Designing an antibody Fv against a putative mannosyltransferase domain

The target is the putative mannosyltransferase YkcA/B-like C-terminal domain-containing protein from Actinomycetes.

Target sequence (its residues carry no prefix): MGGNASASSALTALLAKTTTTWAAATSGSQSAASLELATGKSVIAIGGFSGTDDAPTLAQFREWVAEGKIAYYISGGQSGGGAGGNSSAASQIQSWVAANFTATTVGNTTVYELVS

Starting Fv (heavy chain H: and light chain L:, each numbered sequentially): VH: EVQLVQSGAEVKKPGASVKVSCEASGYTSTEYTINWVRQATGQGPEWMGWMRPESGETGYAQKFQGRVTLTGDTSISTAYMELSSLRSEDTAVYYCARFIRPRRPGSWDVFSLWGRGTLVTVSS VL: DIVMTQSPSILSASVGDRVTITCRASQTIYLFLAWYQQKPAEAPKLLIYKASSLQSGVPSRFSGSGSGTEFTLTISSLQPDDFGIYYCQQDFIVSLNFGQGTKVEIK

In silico complex, binder last:
Amino acid sequence: MGGNASASSALTALLAKTTTTWAAATSGSQSAASLELATGKSVIAIGGFSGTDDAPTLAQFREWVAEGKIAYYISGGQSGGGAGGNSSAASQIQSWVAANFTATTVGNTTVYELVS
Amino acid sequence: EVQLVQSGAEVKKPGASVKVSCEASGYTSTEYTINWVRQATGQGPEWMGWMRPESGETGYAQKFQGRVTLTGDTSISTAYMELSSLRSEDTAVYYCARFIRPRRPGSWDVFSLWGRGTLVTVSS
Amino acid sequence: DIVMTQSPSILSASVGDRVTITCRASQTIYLFLAWYQQKPAEAPKLLIYKASSLQSGVPSRFSGSGSGTEFTLTISSLQPDDFGIYYCQQDFIVSLNFGQGTKVEIK
Repeated sequence: MGGNASASSALTALLAKTTTTWAAATSGSQSAASLELATGKSVIAIGGFSGTDDAPTLAQFREWVAEGKIAYYISGGQSGGGAGGNSSAASQIQSWVAANFTATTVGNTTVYELVS
Repeated sequence: EVQLVQSGAEVKKPGASVKVSCEASGYTSTEYTINWVRQATGQGPEWMGWMRPESGETGYAQKFQGRVTLTGDTSISTAYMELSSLRSEDTAVYYCARFIRPRRPGSWDVFSLWGRGTLVTVSS
Repeated sequence: DIVMTQSPSILSASVGDRVTITCRASQTIYLFLAWYQQKPAEAPKLLIYKASSLQSGVPSRFSGSGSGTEFTLTISSLQPDDFGIYYCQQDFIVSLNFGQGTKVEIK
């Protein structure tokens, strides 16, 4: 499945316009780093280097969203199923975002707008 | 004013399916999910799943995966919950509801808007 | 799924009493806890969200506290209109689990 968050020109143009503390959050430090290099914006690497760290936790992530600090959540191409699933912070964040925000497609990437 | 208007009570036999409707009057909003919750007599509410009307995205509780289908028709502002392979344990009041949505930076507006409920009785 | 356990199951109290209901989560839900009141033949009504925030239109005699895994709902001076069943609900992960309920009876 595609959905790596490497920079399509449409996605990088979208993120480059943001003024939030972080332009986006996505799973994996490699994807985040790619986006940062392409846009000059900060991107949260959910789950750390391995993708299994609890950084940020869902609680922290929700607070940052409530504070308007993150403009977009970028899906890694896996859809979050219903409740239950993987108990990692990354899995919980994906499920929570899918349940609470509207998805759109930018290039071939699913993107959720977290600020209104 | 938004209201959630549900279809009327149903009586079904084991093995049948039931489809309950939930019409949003007032606004149509694609930013909000519709949630489905059921409650058997003498028990706590039990969340079944959510559906986003515009996209058709769903999330299901593990217990109901494979038996519940949540759908919608945005042209008539109506969401549907279909539960198949009914058993007597499925006798309950079924609610549609909106619970929580994120809003502006620095605040969270929590809406709790419920339909009146639809009694589904499953008996031989 | 997060198991939400309420106590007591049934609580009998007199008008004017201070009433406390507790809710325990099987894992931390931080502050993401809601309280509902349900009257017979009605849908649940939201009272408290985010552990301690009072929903609009709810009397100030209702209050909530707690964090992590332990939460309380307090009614400072029980009124005749307050009998019914109270539910806690985690709103941290998308499964939205409810407690099994606490029935508050006047007597």

All structures and binding effects described here come from computation, not from experiment.

1. What do H:S107M, L:F32Y and L:F92W do to the starting design? Prediction: they are expected to reduce affinity. Beforehand, H:Ser107 only grazes Ala66, while L:Phe32 rests against Ala59 and Arg62. L:Phe92 covers Leu58 and Ala59, and its backbone hydrogen-bonds to Arg62. The new design cannot be placed reliably on the target, so crowding by the larger side chains is only a guess. The start remains the running best.

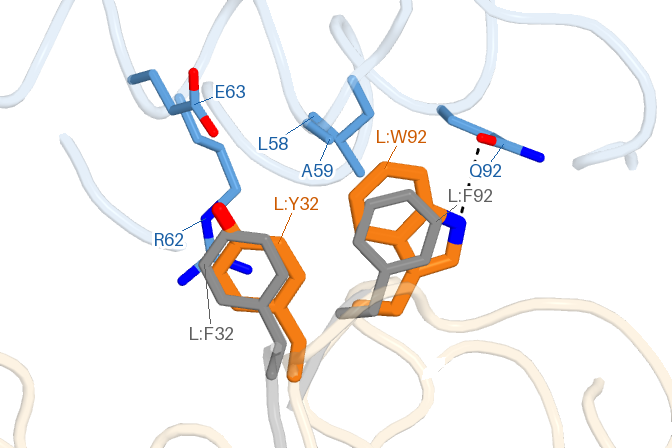
L:F92W and L:F32Y near Leu58, Ala59 and Arg62, with old side chains gray, new ones orange and target residues blue. Dashes in these pictures mark polar contacts in a single prediction; the text counts only contacts that most of the models share.

2. How does a design with H:P105N, L:Y30N and L:I93T fare? Prediction: a loss of affinity, so the swaps are dropped. H:Pro105 originally lies against Glu67 and Gly68, L:Tyr30 against Ala59, and L:Ile93 against Gln92. Small polar replacements may supply less packing surface, though their own contacts are uncertain.

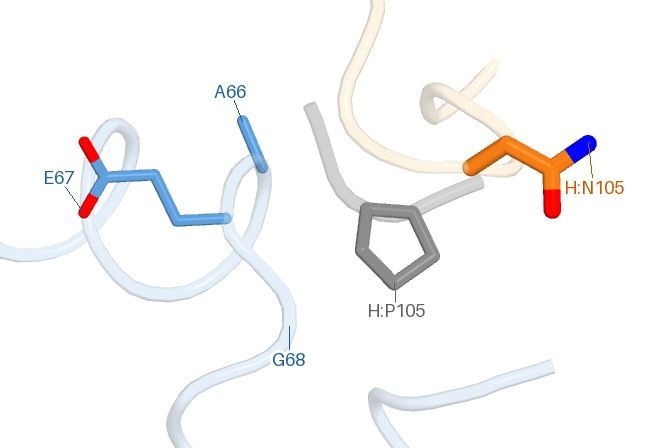
H:P105N beside target Ala66, Glu67 and Gly68.

3. What follows from H:R52L with H:G59N? Prediction: affinity is expected to fall, and the start stays. H:Arg52 hydrogen-bonds to the backbone of Ala98 and Phe101 and leans on Phe101 and Thr102, whereas H:Gly59 just brushes Gly82. No dependable complex emerges after the swaps. A leucine side chain cannot donate hydrogen bonds, which may contribute.

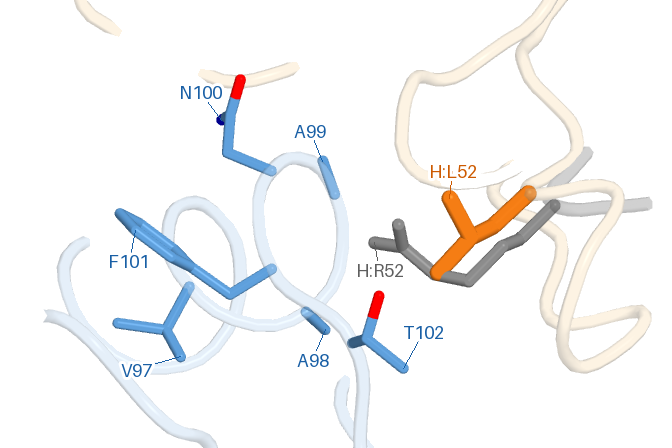
H:R52L, overlaid on the earlier pose, near target Ala98, Phe101 and Thr102.

4. What if H:P102Y, L:F32Y and L:F92G are combined? Prediction: this design is expected to reduce affinity and is set aside. H:Pro102 has no lasting target contact, but the two phenylalanines together cover Leu58, Ala59 and Arg62. Glycine removes a ring and probably loosens a backbone that bonds to Arg62. The resulting arrangement is unresolved.

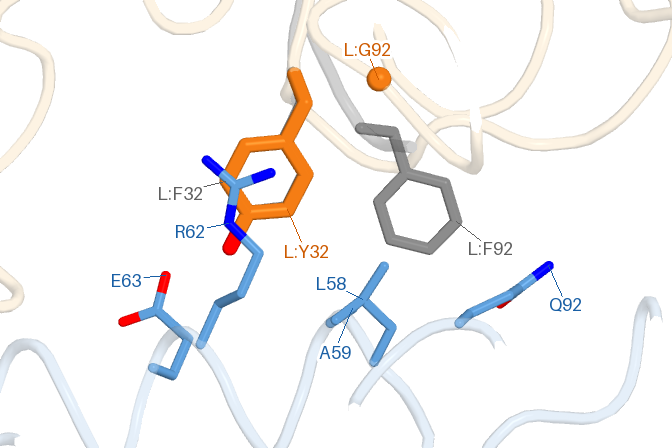
L:F92G and L:F32Y, overlaid on the earlier pose, near target Leu58, Ala59 and Arg62.

5. What about H:P102Y and L:F32Y alone? Prediction: a gain in affinity, making this the running best. H:Tyr102, like the proline, makes no stable contact. L:Tyr32 rests on Arg62 but no longer on Ala59, and the salt bridges from L:Lys50 to Glu63 and L:Asp91 to Arg62 disappear. These contacts do not explain the predicted gain. Design 4 differs only by L:F92G, however, which isolates that swap as harmful here.

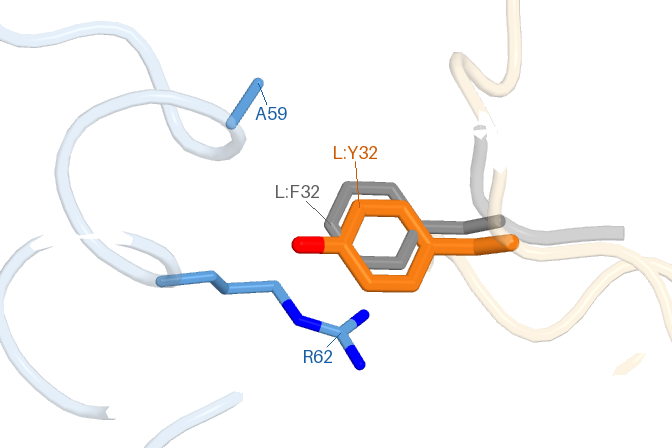
L:F32Y beside target Ala59 and Arg62.

6. How does the running best respond to H:T33M, H:W50F and H:W108Y? Prediction: a large loss of affinity, so none is kept. H:Thr33 sits against Ala99 and H:Trp50 against Ala98 and Ala99. H:Trp108, which meets Ala66 in the starting design, now has no consistent partner. The new contacts cannot be trusted, but a longer chain and a smaller ring may spoil the fit around the alanines.

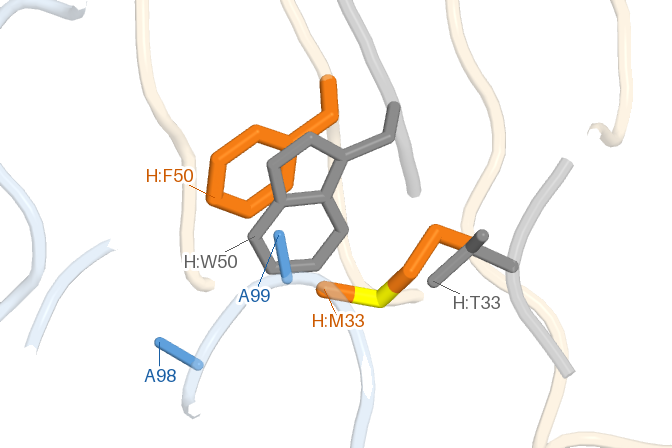
H:W50F and H:T33M with target Ala98 and Ala99.

7. What is the effect of H:T33W, H:R101S and L:F92Q? Prediction: they are expected to reduce affinity sharply, and design 5 stands. Before the swaps, H:Thr33 meets Ala99, H:Arg101 skims Asn100, and L:Phe92 covers Leu58 and Ala59. Afterward, no binding position is convincing. Tryptophan might crowd Ala99, and polar glutamine may suit the nonpolar patch poorly.

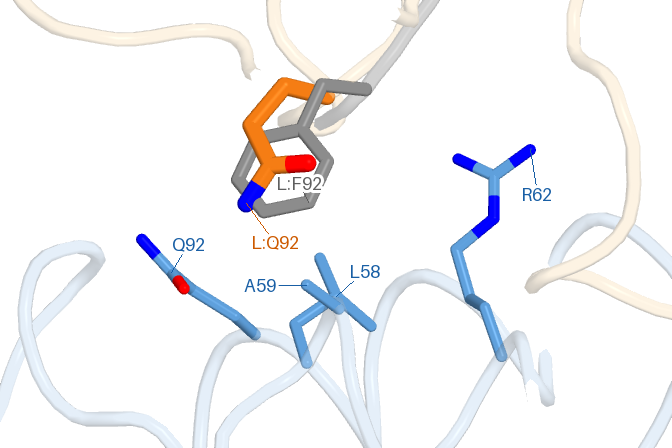
L:F92Q, overlaid on the earlier pose, near target Leu58, Ala59 and Arg62.

8. Where do H:R101L, L:Y30F and L:Y32S lead? Prediction: to a large loss of affinity, leaving the running best unchanged. H:Arg101 has only a glancing contact with Asn100, while L:Tyr30 lies on Ala59 and L:Tyr32 on Arg62. Serine offers no aromatic face to that arginine, a plausible cost, but the new structure is uncertain and the swaps are not separated.

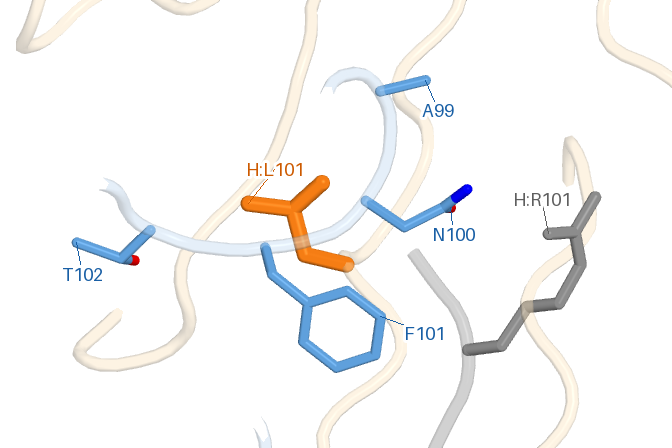
H:R101L, overlaid on the earlier pose, near target Ala99, Asn100 and Phe101.

9. What happens with H:T33Y and H:E57W? Prediction: affinity is expected to drop steeply, and both swaps are discarded. Bulky rings replace H:Thr33, which touches Ala99, and H:Glu57, which hydrogen-bonds to Tyr112. Where the rings settle is unclear. With designs 6 and 7, this suggests limited room at H:33, although each enlargement comes with other swaps.

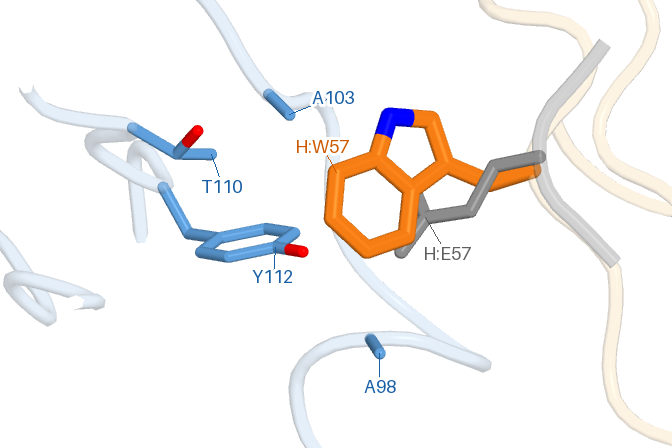
H:E57W, overlaid on the earlier pose, near target Ala98, Thr110 and Tyr112.

10. What does H:W108E do by itself? Prediction: it is expected to enhance affinity, and this design becomes the running best. Neither tryptophan nor glutamate holds a steady target contact here, though elsewhere L:Phe92 gains packing against Arg62. The predicted gain belongs to this one swap, but its mechanism is unclear and may involve loop shape or charge.

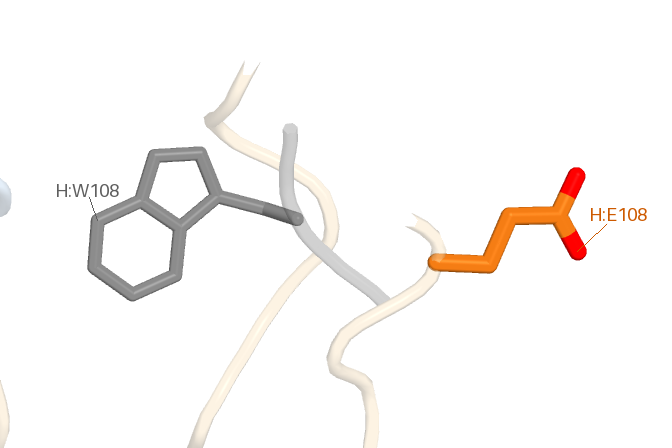
H:W108E, with the old binder overlaid on the new pose and no target residue close enough to draw.

11. How do H:R52N and L:D91N compare with the running best? Prediction: essentially no change in affinity, so design 10 stays. H:Asn52 hydrogen-bonds to Thr102 in place of arginine's bonds to the Ala98 and Phe101 backbone, and H:Pro105 loses touch with Gly68. L:Asn91 keeps the bond to Arg62, which uses the binder's backbone. Exchanging one polar interaction for another may roughly balance out.

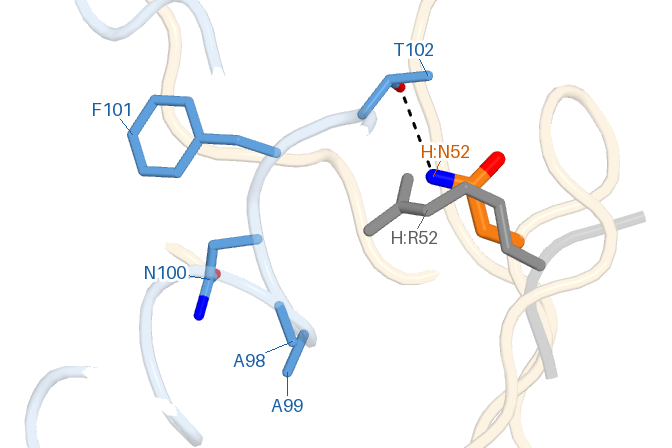
H:R52N among target Ala98, Phe101 and Thr102.

12. What comes of H:E31D, H:E57V and H:R104L? Prediction: a gain in affinity, and all three enter the running best. H:Asp31 hydrogen-bonds to Thr102, which glutamate only grazes. H:Leu104 lies against Phe101, whereas arginine just brushes Ser116. H:Val57 gives up the bond to Tyr112. Nearby, H:Thr33 gains a hydrogen bond to the Ala99 backbone, and H:Arg52 trades its Ala98 bond for one to Thr102 plus packing on Phe101. L:Phe92 stops packing against Arg62. A closer fit from Ala99 to Thr102 may outweigh what is lost.

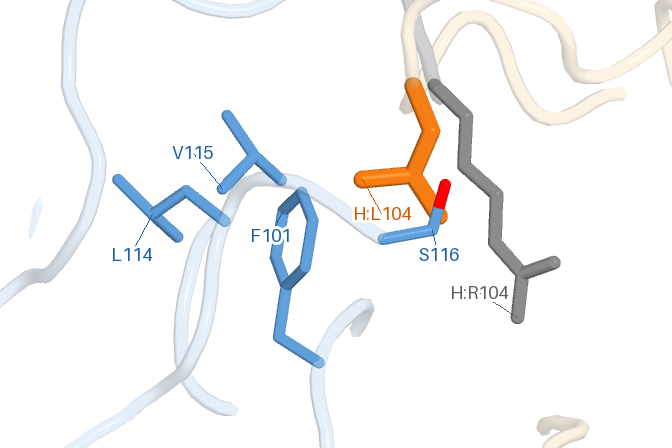
H:R104L near target Phe101, Leu114 and Ser116.

13. What results from H:R101L, H:R103F and the reversal H:L104R? Prediction: together they are expected to enhance affinity, giving a new running best. H:Leu101 loses arginine's hydrogen bond to Asn100 but still packs there and also reaches Trp96. H:Phe103 nestles among Val65, Ala66, Trp96 and Phe101, where arginine meets only Phe101. Restored H:Arg104 leaves Phe101 and skims Ala66. H:Glu108 now forms a salt bridge with Arg62, and H:Gly106 bonds backbone to backbone with Ala66. H:Arg52 gains a bond to the Ala99 backbone while losing its Phe101 packing. Covering a hydrophobic patch with nonpolar side chains is a likely benefit, though no swap is isolated.

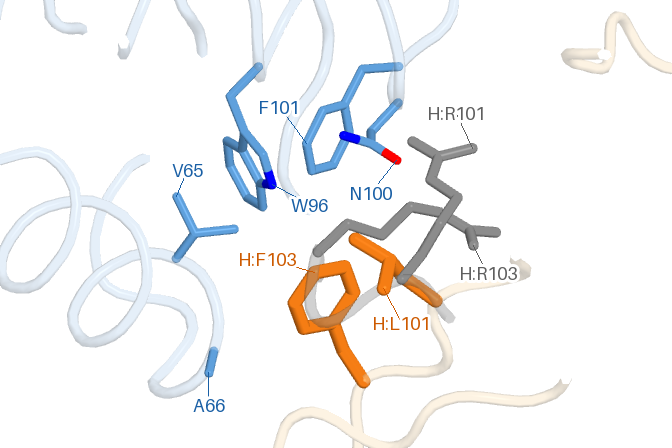
H:R103F and H:R101L near target Val65, Ala66, Trp96 and Phe101, with the old binder overlaid on the new pose.

14. How does a design carrying H:W50E, H:T58F and L:F92L do? Prediction: a large loss of affinity, so design 13 holds. H:Thr58 has no regular partner, but H:Trp50 covers Ala98 and Ala99, and L:Phe92 covers Leu58 and Ala59. The new design finds no reliable placement. Removing both rings and putting a charge beside the alanines probably undermines two nonpolar contact areas.

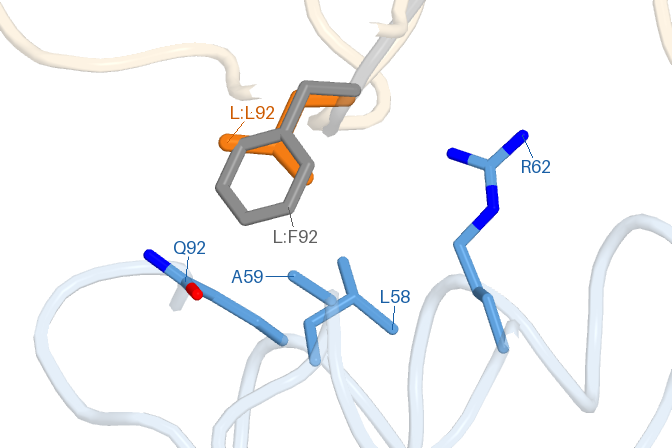
L:F92L, overlaid on the earlier pose, near target Leu58, Ala59 and Arg62.

15. What do the adjacent swaps L:D91Y, L:F92I and L:I93Q bring? Prediction: they are expected to reduce affinity greatly and are not adopted. The backbones of L:Asp91 and L:Phe92 hold Arg62, the phenylalanine ring lies on Leu58 and Ala59, and L:Ile93 meets target Gln92. Changing the whole stretch may distort this loop, but its new contacts are undetermined.

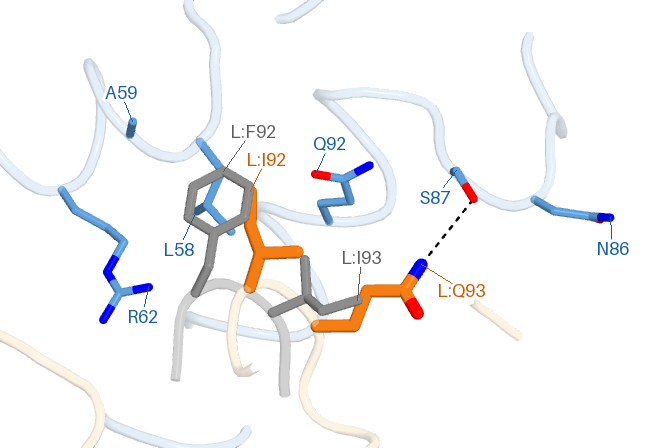
L:F92I and L:I93Q near target Leu58, Arg62 and Gln92.

Design 13 is the overall best, with a confidently modelled interface and a large predicted gain over the start. It carries H:E31D, H:E57V, H:R101L, H:P102Y, H:R103F, H:W108E and L:F32Y.

Final sequence: VH: EVQLVQSGAEVKKPGASVKVSCEASGYTSTDYTINWVRQATGQGPEWMGWMRPESGVTGYAQKFQGRVTLTGDTSISTAYMELSSLRSEDTAVYYCARFILYFRPGSEDVFSLWGRGTLVTVSS VL: DIVMTQSPSILSASVGDRVTITCRASQTIYLYLAWYQQKPAEAPKLLIYKASSLQSGVPSRFSGSGSGTEFTLTISSLQPDDFGIYYCQQDFIVSLNFGQGTKVEIK

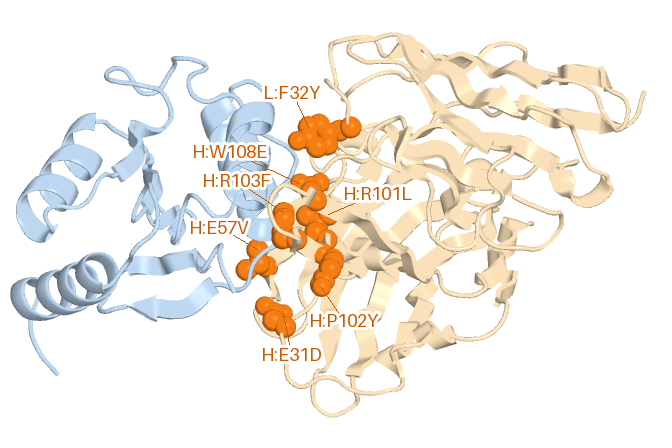
The whole final complex, with the target pale blue, the binder pale orange and side chains that differ from the start as orange spheres.

Around target Leu58, Ala59 and Arg62, the predictions favor aromatic rings: L:Tyr30, L:Tyr32 and especially L:Phe92. Arg62 is also held by the backbones of L:Asp91 and L:Phe92 and by the acidic H:Glu108. Beside them, nonpolar L:Ile93 meets Gln92, and L:Val94 meets Ser95 and Trp96.

For the patch formed by Val65, Ala66, Trp96 and Phe101, they favor hydrophobic H:Phe103 alongside H:Leu101, with the H:Gly106 backbone bonding to Ala66. From Ala98 to Thr102, they favor the broad ring of H:Trp50, short side chains at H:Asp31 and H:Thr33, and a hydrogen-bond donor at H:52, where arginine is kept and asparagine appears tolerable.

The predictions argue against replacing L:Phe92 or H:Trp50, enlarging H:Thr33, or stripping the rings from L:30 and L:32. Among these warnings, only L:F92G is isolated by a direct comparison; the rest are inferred from swaps made in groups.